Student: The target is bacterial dihydrofolate reductase: MPKISIIAAVADNYAIGNLNKLPWHLPADLKYFKKLTTGHAVIMGKHTFENLPNGPLPNRKNIVLTSVLSDGICEGYFEANSIEEALELCEKEDEVFIIGGVSIFKQTIDLADKMYITWIHGDFQADAYFPKINFEEWEEISREDHPADEKNPYPYTFSVYQRKKK

The starting minibinder is: GITMLEVEDKALALTKEKQRKGYRLYQKIAKAIENGEDYSDLYEQLMDVLGVDPSVKFSPDDIEDIGNYLIYGLLYAQ

Modelled complex:
Amino acid sequence: MPKISIIAAVADNYAIGNLNKLPWHLPADLKYFKKLTTGHAVIMGKHTFENLPNGPLPNRKNIVLTSVLSDGICEGYFEANSIEEALELCEKEDEVFIIGGVSIFKQTIDLADKMYITWIHGDFQADAYFPKINFEEWEEISREDHPADEKNPYPYTFSVYQRKKK
Amino acid sequence: GITMLEVEDKALALTKEKQRKGYRLYQKIAKAIENGEDYSDLYEQLMDVLGVDPSVKFSPDDIEDIGNYLIYGLLYAQ
């Protein structure tokens, strides 16, 4: 069984998007995302996949959740019609990353073993939000606070949460 | 001069076709850097795609940030 991990950049008010784009510029988070997910499986919703300008993300096993499966060849990616089917495609993987969007995060937050949350410390106008986190269920096992800098105009925190045992 | 924030805005505002072209140029530059090869012509082409004066010199780390915005910048908005 692979470890099921959510990875997301989330503002302090839980904003994750506005008008189909990130509300912020934070290249450090994109670099962090790339570093963590490369070499692993990623699960994403169809809308997220369709916004990728180059199709599947390189050097990762790409799995796209869709209710309507393609009848042709899926070059460089797999399709699944449920999270259970997507996880069956990952049975030999060490870790699978749930990378969004909102609907996929909502479906998976109760299944996840870990969350890699980049907290963006600023106020952002948004129309898309990360699901509420029940911190009674989650232990913060790693925390790296970063100030704003020349390239990253907001302070940010790389937090890793692990689901508590009952 | 132009800031990385302005360059990132330009990258995100490109058509999908130009984002794809820009990302493919970035991949070639990254391979050239890894191999210790000259990438001056590729750099000029990438700057042209972005609408940035090629006399502006970005470090390899900055070029990676640009490449990341060409492929990942909309990932989490959905």

Tutor: All structures and binding effects here are computed rather than measured, and may be mistaken.

Student: What does N68I+Q78W do? Binder Asn68 rests on target Leu30, while Gln78 touches target Asn20 and shares a backbone hydrogen bond with Val102.

Tutor: Computed binding goes down sharply, leaving no reliable pose. Tryptophan may be too bulky there, but either substitution could be responsible.

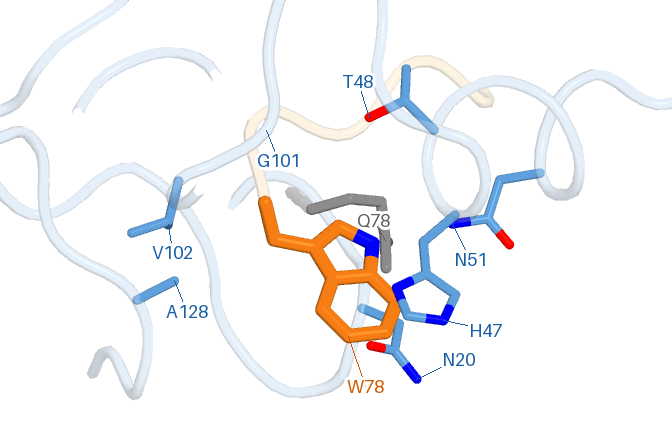
Q78W near target Asn20 and Val102, with the old side chain gray, the new one orange and target residues blue. Throughout, dashed lines are the polar contacts of just the one model drawn; the text goes by what most predictions agree on, which may be fewer bonds.

Student: In D62N+I71A, binder Asp62 starts with a salt bridge to target Lys151, and Ile71 lies against target Leu57 and Pro58. What happens?

Tutor: Computed binding goes down. The mutant cannot be placed with confidence, so lost charge pairing and reduced packing are only possible explanations.

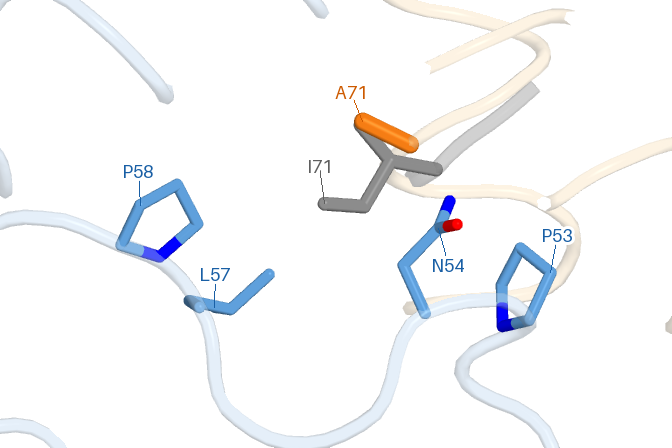
I71A beside target Leu57 and Pro58.

Student: I71L+Y76R changes that same isoleucine, plus the binder's loop residue Tyr76, which touches target Ala8, Leu22 and Phe33.

Tutor: Computed binding goes up, and this mutant becomes the baseline. Both new residues keep their predecessors' partners, while Arg76 adds target Ala9 and a salt bridge to Asp29. Pairing with an acid in a largely nonpolar pocket could help, though leucine may also contribute.

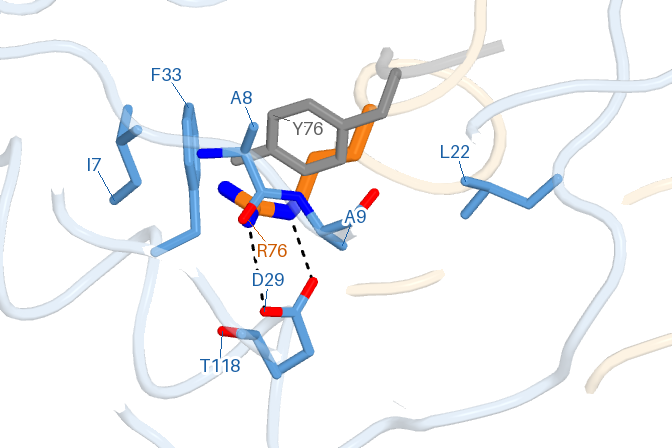
Y76R among target Ala8, Leu22, Asp29 and Phe33.

Student: And L5P+L71D? Leu5, in the binder's first helix, touches target His25 and Pro153; Leu71, in its fourth, covers target Leu57 and Pro58.

Tutor: Computed binding goes up, so both substitutions join the baseline. Pro5 touches target His25 and makes a backbone hydrogen bond to it. Asp71 trades nonpolar packing for a hydrogen bond to target Asn54, and binder Asn68 gains one to target Lys34. These may outweigh the bonds lost elsewhere, but neither substitution can be credited alone.

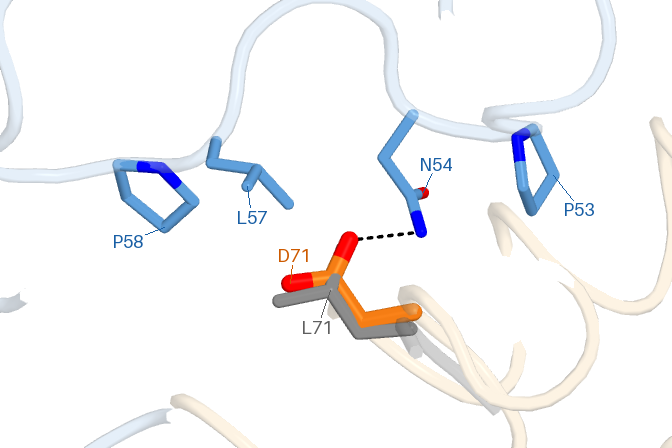
L71D near target Asn54, Leu57 and Pro58.

Student: What about D61E+L75R? Binder Asp61 pairs with target Lys31 and Lys151, and Leu75 nestles among target Phe33, Thr48, Leu52 and Ile99.

Tutor: Computed binding goes far down, and no dependable pose emerges. Glutamate preserves the negative charge, so the likelier culprit is arginine's charge in a mostly greasy site.

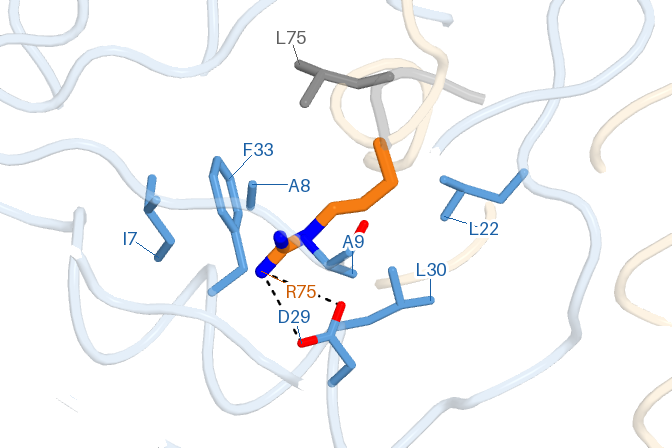
L75R with target Leu22, Asp29, Leu30 and Phe33.

Student: D9L replaces an aspartate in the binder's first helix that hydrogen-bonds to target His25.

Tutor: That sends computed binding steeply down. Leu9 still touches the histidine but cannot hydrogen-bond through its side chain, and binder Met4 and Pro5 lose their contacts. The aspartate probably anchors this end of the helix.

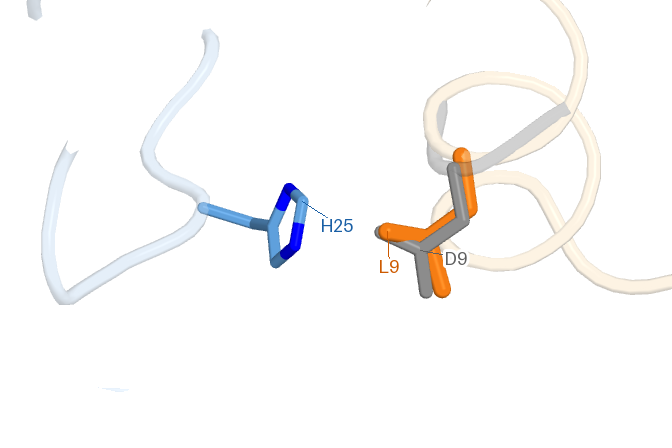
D9L beside target His25.

Student: How does P5T+A77H fare? Binder Pro5 has its backbone bond to target His25, and loop residue Ala77 touches target Lys21 and Leu22.

Tutor: Computed binding goes down. Thr5 touches the histidine without that bond, His77 keeps only target Leu22, and binder Gln78 loses its backbone bond to target Val102. A larger residue may displace the loop, although the helix change could matter too.

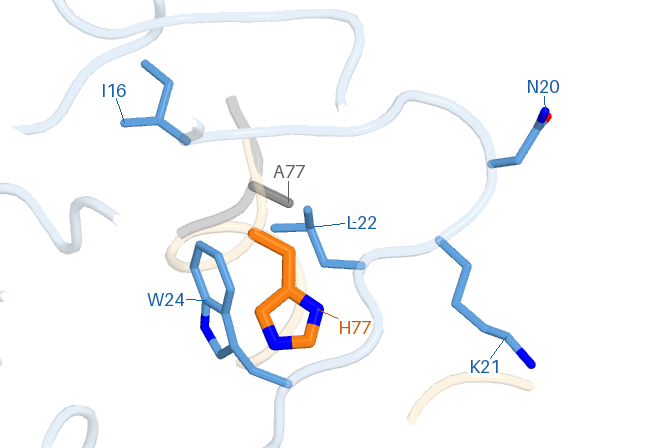
A77H near target Asn20, Lys21 and Leu22.

Student: And E8F? Binder Glu8 lies against target His25 and Pro27.

Tutor: Computed binding goes up, and Phe8 enters the baseline. It has the same partners, though binder Pro5 loses some packing. An aromatic face probably suits the histidine and proline rings better than a carboxylate does.

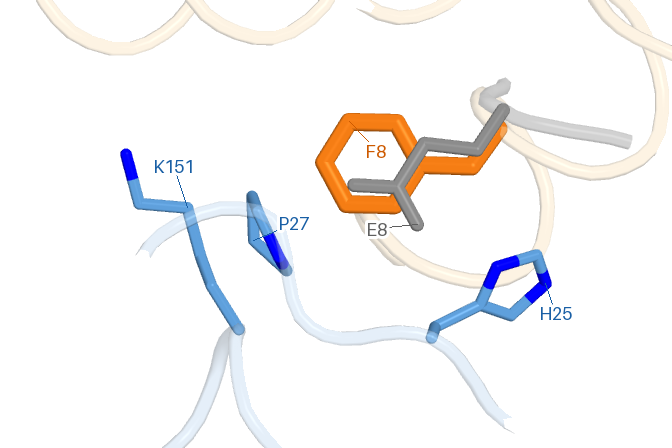
E8F with target His25, Pro27 and Lys151.

Student: In Y23W+L74P, binder Tyr23 starts against target Asn54, while loop residue Leu74 only grazes target Asn20.

Tutor: Here computed binding goes down. Trp23 still meets target Asn54 and Pro74 makes only glancing contacts, but binder Asp71 loses its hydrogen bond to that asparagine. Either the larger ring or a stiffer loop might shift it.

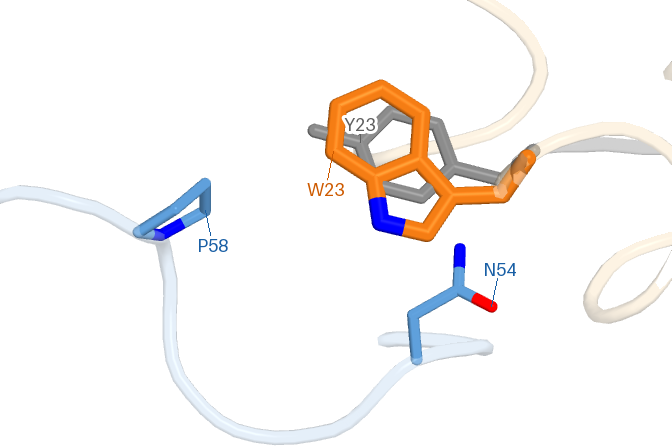
Y23W near target Asn54 and Pro58.

Student: What of D61L+R76K? Binder Asp61 bridges target Lys31 and Lys151. Arg76 pairs with target Asp29, hydrogen-bonds to the Ile7 backbone and lies against Ala8, Ala9 and Phe33.

Tutor: The pair takes computed binding down. Leu61 merely brushes the lysines, and Lys76 leaves the pocket for target Asn20 and Lys21. Both positions lose salt bridges, a plausible cost that cannot be divided between them.

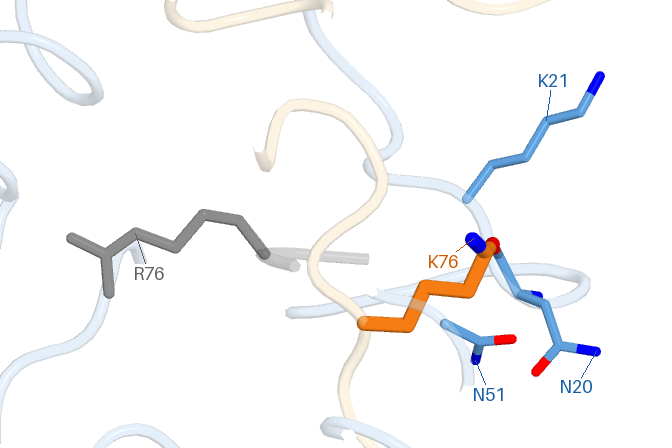
R76K near target Asn20, Lys21 and Asn51, with the old binder laid onto the new pose.

Student: R76Y alone swaps that arginine, with its bridge to target Asp29, for the starting tyrosine.

Tutor: Computed binding is essentially unchanged, and the baseline keeps arginine. Tyr76 settles against target Asn20, Lys21 and Leu22, where its ring may compensate for the lost pocket contacts. The salt bridge thus appears dispensable, a caution against crediting it for the earlier gain.

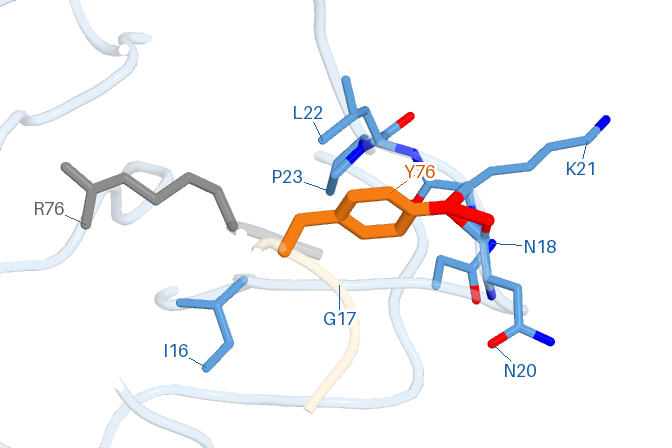
R76Y beside target Asn20, Lys21 and Leu22.

Student: And Y23V+Y69D? Binder Tyr23 touches target Asn54. Tyr69, in the fourth helix, hydrogen-bonds to the backbone of target Leu26 and covers Pro27 and Leu30.

Tutor: Computed binding goes down heavily. Val23 keeps its partner, but Asp69 turns to target His25, which loses its bond to binder Asp9. Removing the ring at 69 seems the larger cost, though this mutant does not isolate it.

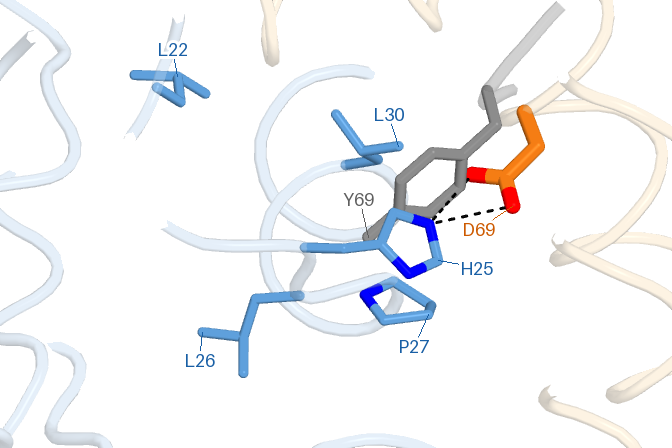
Y69D among target His25, Leu26, Pro27 and Leu30.

Student: L12F+Q19F alters binder Leu12, which skims target Leu22 and His25, and Gln19, which rests on target Pro53.

Tutor: Down goes computed binding, by a wide margin. Phe12 reaches target Lys21 and Phe19 stays on Pro53, but binder Tyr69 loses its bond to target Leu26, and binder Arg20 leaves target Asn54. The added bulk may push neighboring contacts out of alignment.

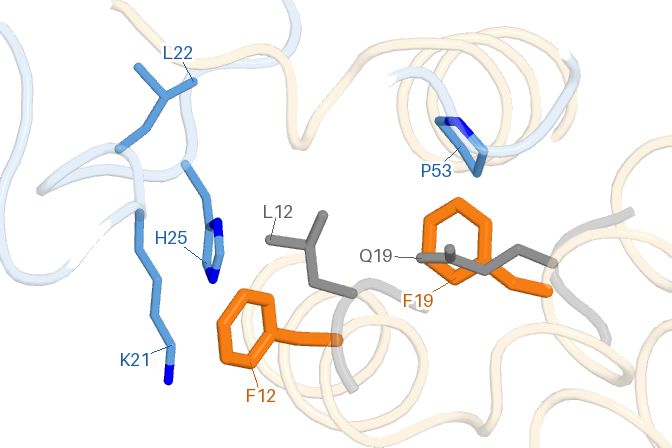
L12F+Q19F with target Lys21, Leu22, His25 and Pro53.

Student: What about D65L+Y69V? Binder Asp65 touches target Pro27 and bridges Lys31 and Lys151, while Tyr69 engages target Leu26, Pro27 and Leu30.

Tutor: Computed binding goes down sharply, with no trustworthy pose to inspect. These nonpolar side chains can supply neither the salt bridges nor the hydrogen bond, which may explain it.

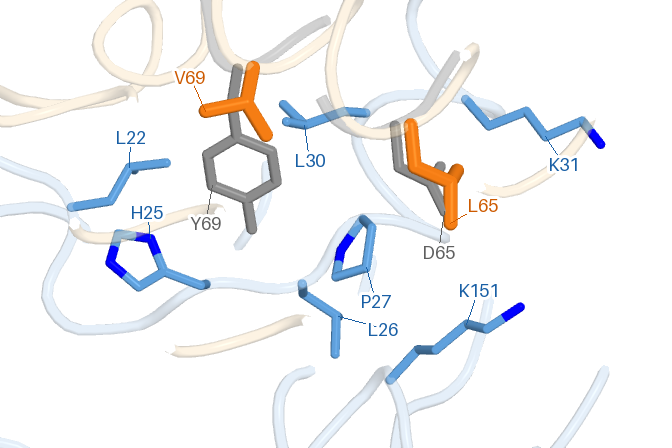
D65L+Y69V near target Leu26, Pro27, Lys31 and Lys151.

Student: K16M+Y23K falls in the binder's second helix. Lys16 hydrogen-bonds to the backbone of target Glu50 and touches Pro53; Tyr23 meets target Asn54.

Tutor: Computed binding goes down. Met16 lies against target Asn51 and Pro53 without the hydrogen bond. Lys23 still touches target Asn54, but binder Leu70 loses its backbone bond there. Those missing polar links may account for the decline.

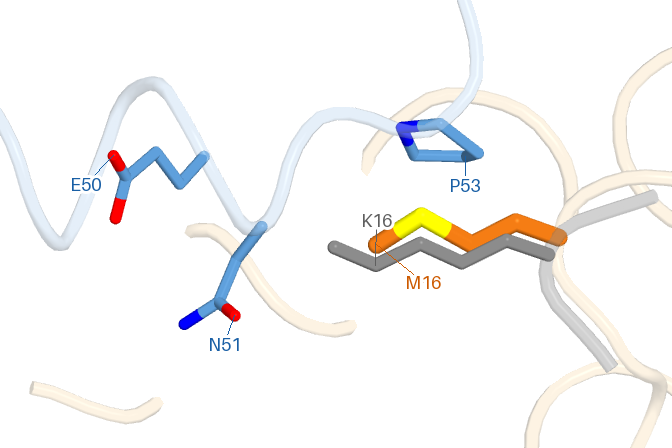
K16M beside target Glu50, Asn51 and Pro53.

Student: And Y69E+L70F? Binder Tyr69 holds target Leu26, Pro27 and Leu30, and Leu70 has that backbone bond to target Asn54.

Tutor: Computed binding goes a long way down. Glu69 retains only target Leu30, Phe70 scarcely reaches target Pro53 and Asn54, and binder Asn68, Asp71 and Tyr72 lose hydrogen bonds. Every mutant replacing Tyr69 fares much worse, suggesting it matters, although each carries a second substitution.

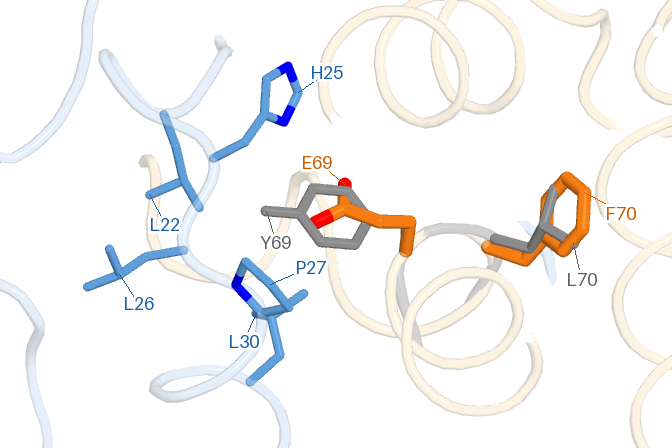
Y69E+L70F near target Leu26, Pro27 and Leu30.

Student: Which design ranks highest overall?

Tutor: The one carrying L5P+E8F+I71D+Y76R, whose computed binding is far above the start's and whose interface is confidently predicted: GITMPEVFDKALALTKEKQRKGYRLYQKIAKAIENGEDYSDLYEQLMDVLGVDPSVKFSPDDIEDIGNYLDYGLLRAQ

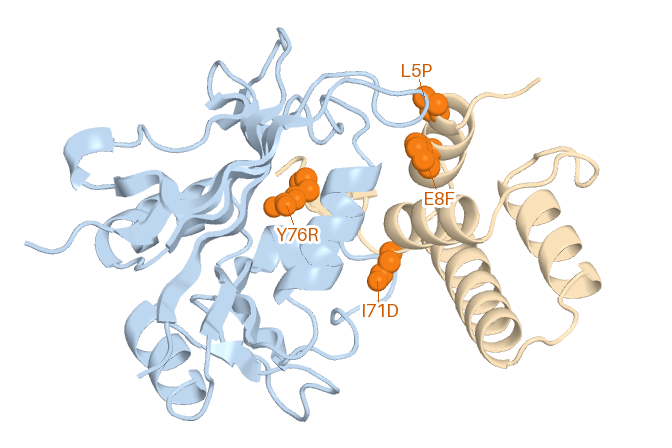
The final complex, with the target pale blue, the binder pale orange and side chains that differ from the start as orange spheres.

Student: So what does this target want from a binder?

Tutor: Around target His25 and Pro27, the predictions favor an aromatic ring at binder position 8 and a hydrogen-bonding aspartate at 9. Single substitutions support both.

Paired substitutions give less certain guidance. They favor acids at binder 61, 62 and 65 facing the target's Lys31 and Lys151 patch, tyrosine at 69 against target Leu26, Pro27 and Leu30, and a nonpolar residue at 75 beside target Phe33. Binder Pro5, Lys16 and Asp71 supply hydrogen bonds that appear worth keeping. At binder 76, arginine and tyrosine serve about equally through different contacts.

The predictions argue against stripping those acids, putting a charge at 75, replacing Tyr69, or adding bulk at 12 and 19 together. Extra hydrophobic surface seems useful where it meets a matching face without displacing a polar anchor.